The target is a DJ-1/PfpI domain-containing protein from Coriobacteriia.

Target sequence: MENENKERAENMTDTSTNNVEPKGTVVAYLPERFADWEAGLACAELNRPHTGYQVRTMSADGAPRHSIGGLTVTPDLAAGALPDDTRLLILVGGESWPGTSNDAVLPLIDECVARGVPVAALCGACTFLANHGYLDECDHTANARYELDQLAPAYRGHEHFHCVPAIDGGAFITATGAASVEFALLVMARLGVEPWGGPDVWSGAFKRGLFVEE

Starting minibinder sequence: GKALTAGQMADVQQQIAVVSMKLYELEKDKNAYVKQFEEDVANNSSGKSLEELDAELAARAKVFFQKKYGYIDQIMALEKELRALQAEYDA

Predicted structure:
Amino acid sequence: MENENKERAENMTDTSTNNVEPKGTVVAYLPERFADWEAGLACAELNRPHTGYQVRTMSADGAPRHSIGGLTVTPDLAAGALPDDTRLLILVGGESWPGTSNDAVLPLIDECVARGVPVAALCGACTFLANHGYLDECDHTANARYELDQLAPAYRGHEHFHCVPAIDGGAFITATGAASVEFALLVMARLGVEPWGGPDVWSGAFKRGLFVEE
Amino acid sequence: GKALTAGQMADVQQQIAVVSMKLYELEKDKNAYVKQFEEDVANNSSGKSLEELDAELAARAKVFFQKKYGYIDQIMALEKELRALQAEYDA
Repeated sequence: MENENKERAENMTDTSTNNVEPKGTVVAYLPERFADWEAGLACAELNRPHTGYQVRTMSADGAPRHSIGGLTVTPDLAAGALPDDTRLLILVGGESWPGTSNDAVLPLIDECVARGVPVAALCGACTFLANHGYLDECDHTANARYELDQLAPAYRGHEHFHCVPAIDGGAFITATGAASVEFALLVMARLGVEPWGGPDVWSGAFKRGLFVEE
Repeated sequence: GKALTAGQMADVQQQIAVVSMKLYELEKDKNAYVKQFEEDVANNSSGKSLEELDAELAARAKVFFQKKYGYIDQIMALEKELRALQAEYDA
């Protein structure tokens, strides 16, 4: 392991300045009071230089967003347009998804569906998708069935609901707000990104809190 | 105004303290309410049919989410006010 990591580091000094092919942009949409913990693992792994992806943040109007955990993020983008090379749209969960304050993202979701770009959502963002009809025909999850029933009056996808941490339903990948690791695994798999040590070693480390098993 | 006098800065500082205390109490009340709902759901699952739990949960969940998001709306409004006060003080 150490020798392989050292060899990779040494190879990055070759005269071909970057051996990584650009693969596109991952857009992380942030609502006000976004849930800090939900997409962080996914974004961190997808943004690593070797993946060929770049993570860029977005808010509805380009203004800063303030997380549940007290972070202030100045986004890279406003929700007027997606980058042409967008390969994934992440809708980070949070406490402002009920109501209309995040409705600016709806045309972008429709664009993703039309282009075959997956939309991945967590927590309250799953409720938002459900309330706009996006989950009626695909396999999905959310924080709780009763949350969808109360907060998503337009939701008609009950036969496709699964009580699981995260699920890849094709056009939509959905996860609970407690499933940061499972969400990250699904979006990495969809984009062909392998985490260090492979998915089992990586997820095991984050779930156990130990990088070394004894 | 442009530059605040020492007295105006003290007034803004006092307003920051008042809004901060309102935020603290509101967040505390929201967290207690959410915790109580979660405990009630856990306690009421014992010995009941799925149909009985579904009906009770549906009625209680409606009230719960209305109040939870009532708290969140107030918290967001106060947070916006606090940020404006902090910007005024820092100017």

Every structure and outcome here is a computed prediction, and none has been tested at the bench.

We begin with A61F/M76Y/R83E, which is predicted to be strongly deleterious. In the binder's second helix, Ala61 grazes the target's Tyr146 and Gln150, Met76 rests on its Arg33, and Arg83 pairs with its Glu32 while leaning on His66. The mutant cannot be placed on the target with confidence. Crowding by the new rings or repulsion from Glu32 could be responsible.

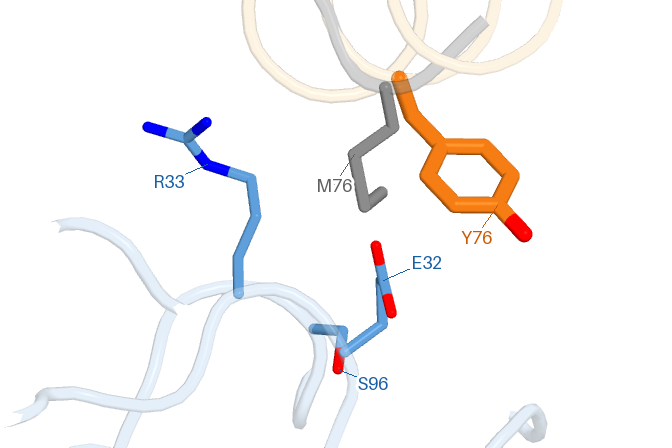
M76Y laid onto the earlier pose near Glu32, Arg33 and Ser96, with the old side chain gray, the new one orange and target residues blue. The close-ups each come from a single predicted structure, whose polar contacts are dashed; a bond that most other predictions lack is treated as absent in the text.

Next is L23R, in the first helix, and its predicted effect is positive. Leu23 has no lasting contact, whereas the arginine sits near the target's Arg33. Like charges normally repel, so this contact does not explain the gain. L23R becomes the baseline.

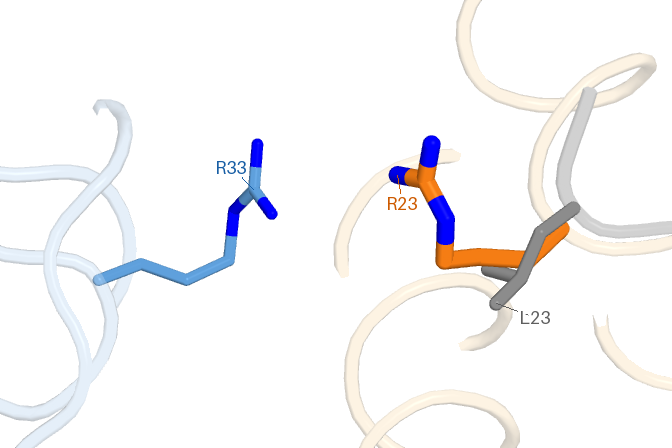
L23R beside the target's Arg33.

K30L/E79P/R83P underperforms badly in silico. The binder's Lys30, Glu79 and Arg83 form salt bridges with the target's Glu95, Arg33 and Glu32, respectively. All three charges go, and no reliable pose remains. Proline lacks the backbone hydrogen that a helix needs, so the second helix may also suffer.

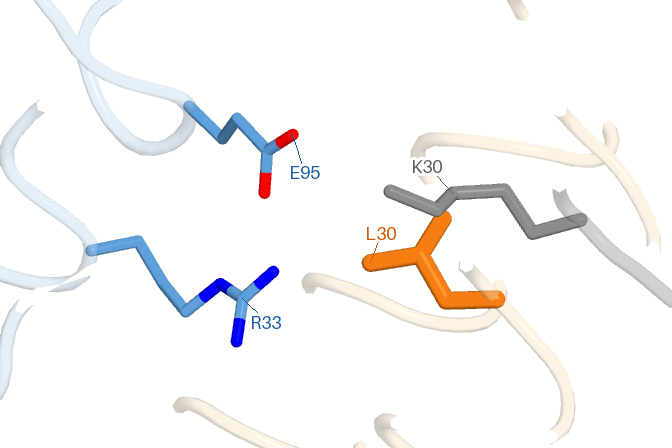
K30L with the target's Arg33 and Glu95.

R83F on its own is predicted to be neutral. The ring still lies against the target's His66, but the bridge to Glu32 disappears, and the binder's Tyr69 leaves the target's Glu95. That bridge seems dispensable here. We keep the baseline.

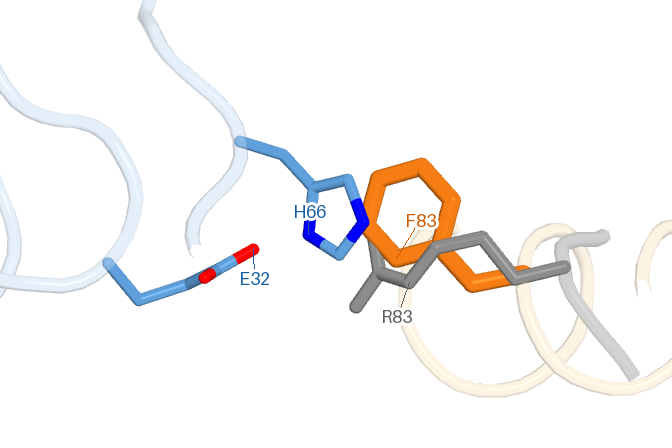
R83F with the target's Glu32 and His66.

A58S is also predicted to be neutral. Ala58, in the binder's second helix, has a backbone hydrogen bond to the target's Gln150, which serine only brushes. Losing that bond has no evident cost, and the baseline stands.

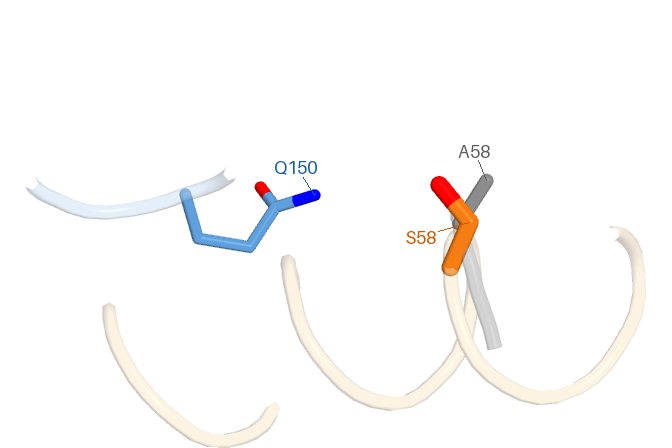
A58S next to the target's Gln150.

For A58Q/Y71F, the predicted effect is again neutral. Gln58 finds no steady partner, position 71 has none before or after, and the binder's Ala61 slips off the target's Gln150. Neither mutation is kept.

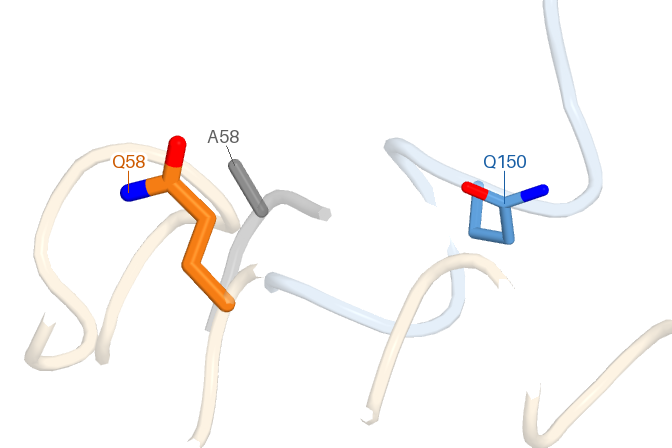
A58Q and the target's Gln150.

The candidate F37H/F65L/I72V underperforms in silico. The binder's Phe37 lies on the target's Tyr146, a contact that histidine gives up. Leu65 touches the same target residues as Phe65, namely Tyr146, Glu147, Gln150 and Leu151, and Val72 stays on Glu95. The binder's Lys62 also reaches Gln150. Smaller side chains may fill these sites less well, though we cannot single one out.

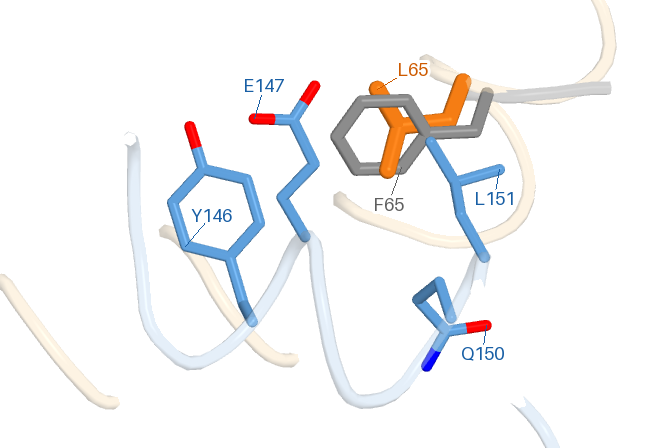
F65L among the target's Tyr146, Glu147, Gln150 and Leu151.

E27P is predicted to be deleterious. It removes a salt bridge from the binder's first helix to the target's Arg33. Further along that helix, Lys30 loses the target's Glu95 and Phe37 loses Tyr146, which suggests that proline disturbs more than its own site.

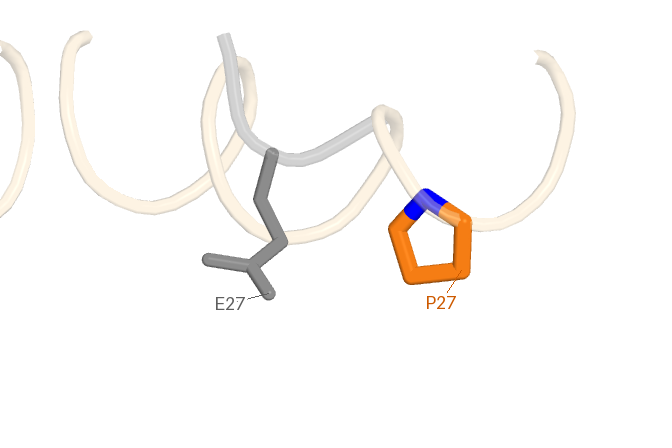
E27P with the old binder laid onto the new pose and no target residue close enough to draw.

Now R23F/A58Q, which outperforms the baseline in silico. Phe23 no longer puts a positive charge by the target's Arg33 and only skims Glu95. Gln58 keeps the backbone bond to the target's Gln150 and adds another hydrogen bond to it. The binder's Val34 settles on Tyr146, while its Glu27 and Lys30 lose their salt bridges. Glutamine's amide suits a polar partner, but it brought no gain alongside Y71F, so its value may depend on context. Both mutations carry forward.

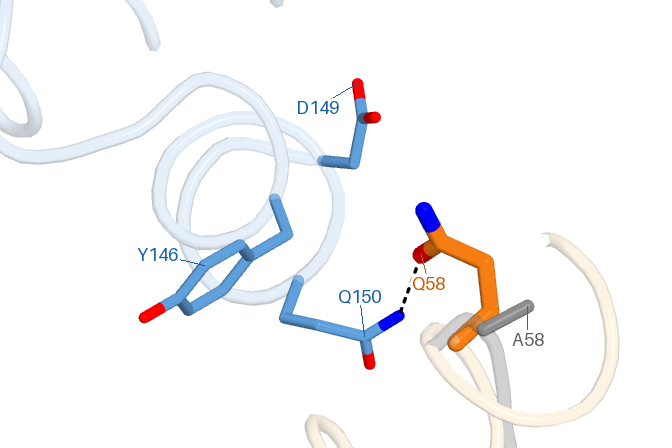
A58Q with the target's Tyr146, Asp149 and Gln150.

With L57A/F65L/R83Y, the predicted effect is negative. Alanine gives up the contact between the binder's Leu57 and the target's Tyr146. Leu65 keeps its partners, and Tyr83 holds the target's His66 but not Glu32. The binder's Val34, Ala61 and Tyr69 each lose a contact, although its Glu79 packs against Arg33. Thinner packing around Tyr146 is a plausible cause.

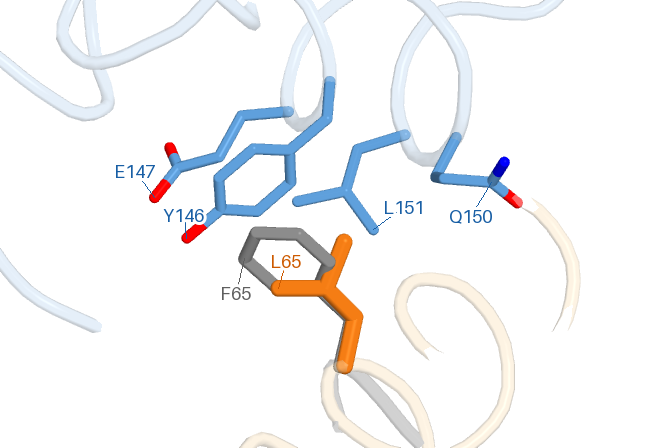
F65L facing the target's Tyr146, Glu147, Gln150 and Leu151.

F23R/K30F/N44S is predicted to be beneficial. Arg23 returns near the target's Arg33 and this time forms a salt bridge with Glu95. Phe30 packs against the target's Tyr146, which Lys30 was only grazing. Loop position 44 has no steady contact in either form. The charge pair and the aromatic packing may both help, but neither is tested alone. This is our new baseline.

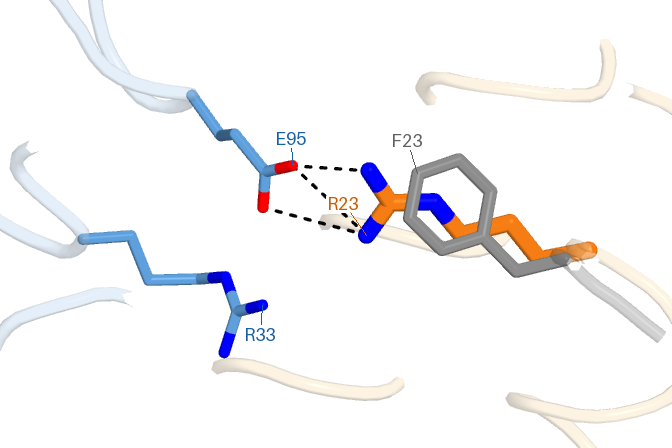
F23R with the target's Arg33 and Glu95.

R23M/Y69R underperforms in silico. Methionine cannot form a salt bridge with the target's Glu95, and Arg69 keeps only Pro98 where Tyr69 covered both of those target residues. The binder's Met76 gains contact with Glu32, but its Glu27 now lies near the like-charged Glu95. That acid appears to be left with poorer company.

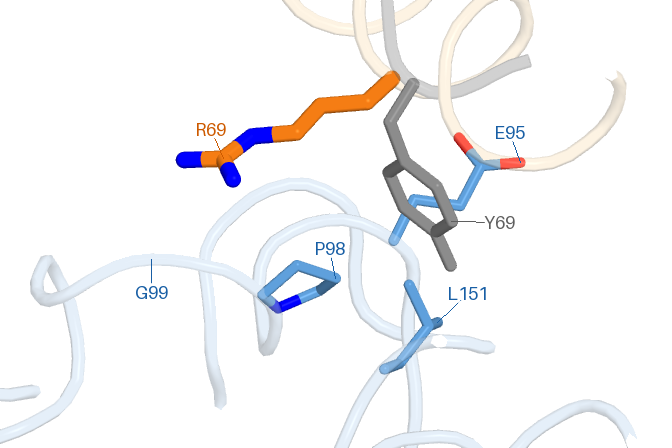
Y69R with the target's Glu95, Pro98, Gly99 and Leu151.

For the single mutation E79F, the predicted effect is strongly negative. The salt bridge from the binder's second helix to the target's Arg33 gives way to a glancing contact, and the pose shifts. We can infer that this charge pair helps hold the binder in place.

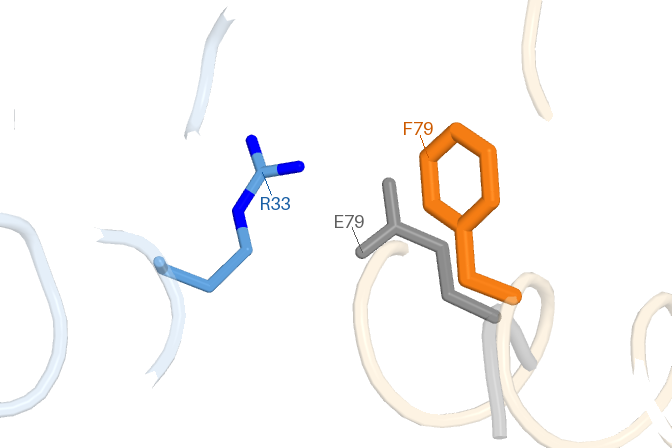
E79F beside the target's Arg33.

L57Y/Q58F is predicted to be highly deleterious. Tyr57 still lies on the target's Tyr146. In this baseline, Gln58 hydrogen-bonds to the target's Asp149 and Gln150, whereas phenylalanine keeps just the backbone bond and packs against Gln150. Lost polar bonds, the bulk of adjacent rings, or both could account for the drop.

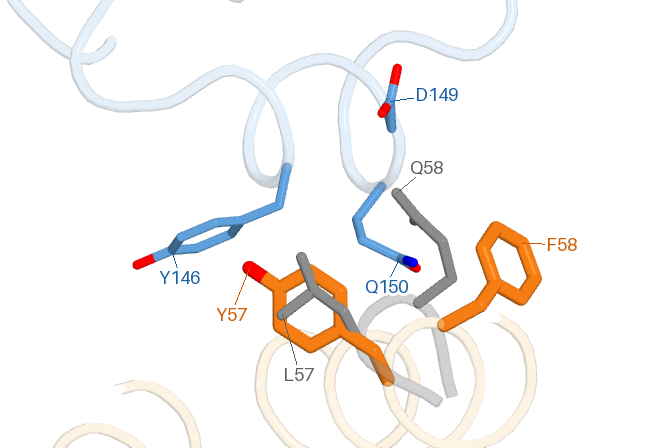
L57Y and Q58F with the target's Tyr146, Asp149 and Gln150.

F65I/I75R/R83W falls far short of the baseline in silico, with no dependable pose. It removes the binder's Phe65 ring from the patch around the target's Tyr146, puts a positive charge where Ile75 skims the target's Arg33, and replaces the partner of Glu32 with a bulky ring. Their separate costs are unknown.

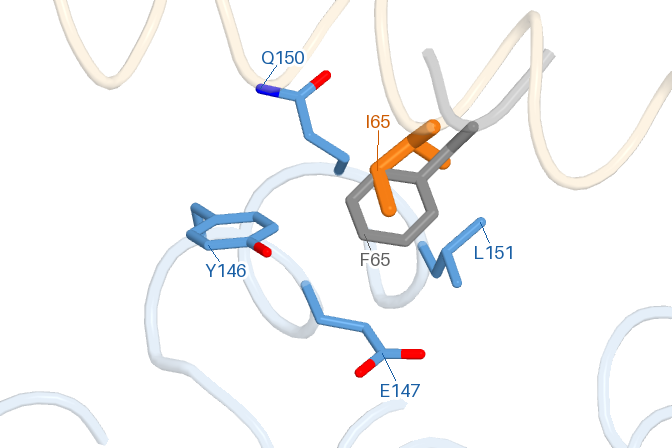
F65I with the target's Tyr146, Glu147, Gln150 and Leu151.

Q13R is predicted to be neutral. Neither side chain at this first-helix position makes steady contact with the target, and the baseline is unchanged.

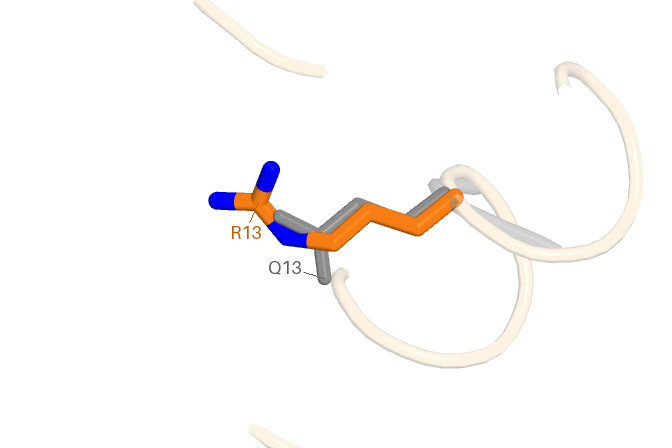
Q13R, with no target residue near enough to draw.

F65N has a strongly negative predicted effect. The binder's Phe65 spans the target's Tyr146, Glu147, Gln150 and Leu151, and with a small polar asparagine there, no convincing pose emerges. This mutation stands alone, so it argues that the site needs hydrophobic bulk.

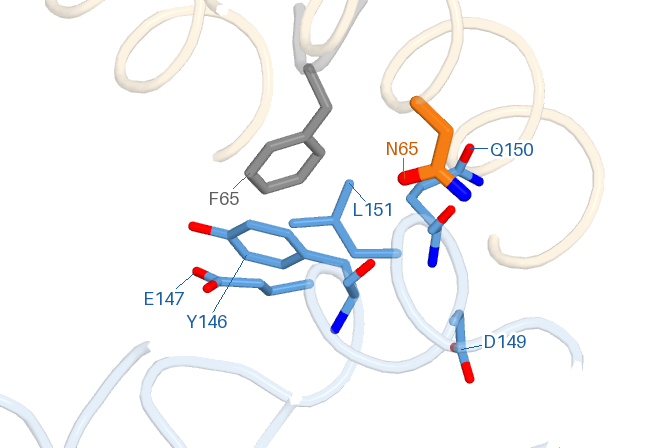
F65N laid onto the earlier pose, with the target's Tyr146, Glu147, Asp149, Gln150 and Leu151.

The best design is therefore the baseline reached with F23R/K30F/N44S. Relative to the start it carries L23R/K30F/N44S/A58Q, and it outperforms the start by a wide margin in silico, with a confidently modelled interface.

Final sequence: GKALTAGQMADVQQQIAVVSMKRYELEKDFNAYVKQFEEDVANSSSGKSLEELDAELQARAKVFFQKKYGYIDQIMALEKELRALQAEYDA

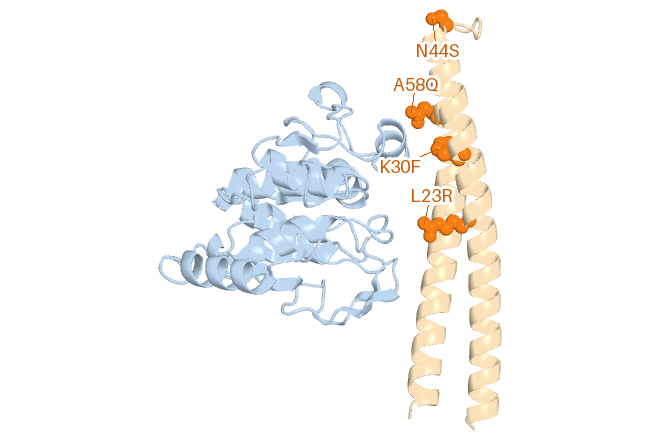
The final complex, with the target pale blue, the binder pale orange and side chains that differ from the start as orange spheres.

So what does this target want? On its helix bearing Tyr146 and Gln150, the predictions favor hydrophobic cover centered on the binder's Phe65, with Phe30, Val34 and Leu57 around Tyr146 and a small Ala61 against Gln150. Every candidate that replaces Phe65 loses ground, though only asparagine is tried alone. Next to this patch, the binder's Gln58 supplies hydrogen bonds to the target's Asp149 and Gln150.

On the target's loops, the predictions favor complementary charges, most clearly the binder's Glu79 opposite Arg33 and, less certainly, its Arg23 opposite Glu95. The binder's Tyr69, Ile72 and Met76 add packing against the target's Pro98, Glu95 and Arg33. Binder position 83 tolerates phenylalanine against the target's His66, and position 13 tolerates arginine.

The predictions argue against prolines within the binder's helices, a small polar residue at 65, a ring in place of the acid at 79, and aromatic residues at 57 and 58 together.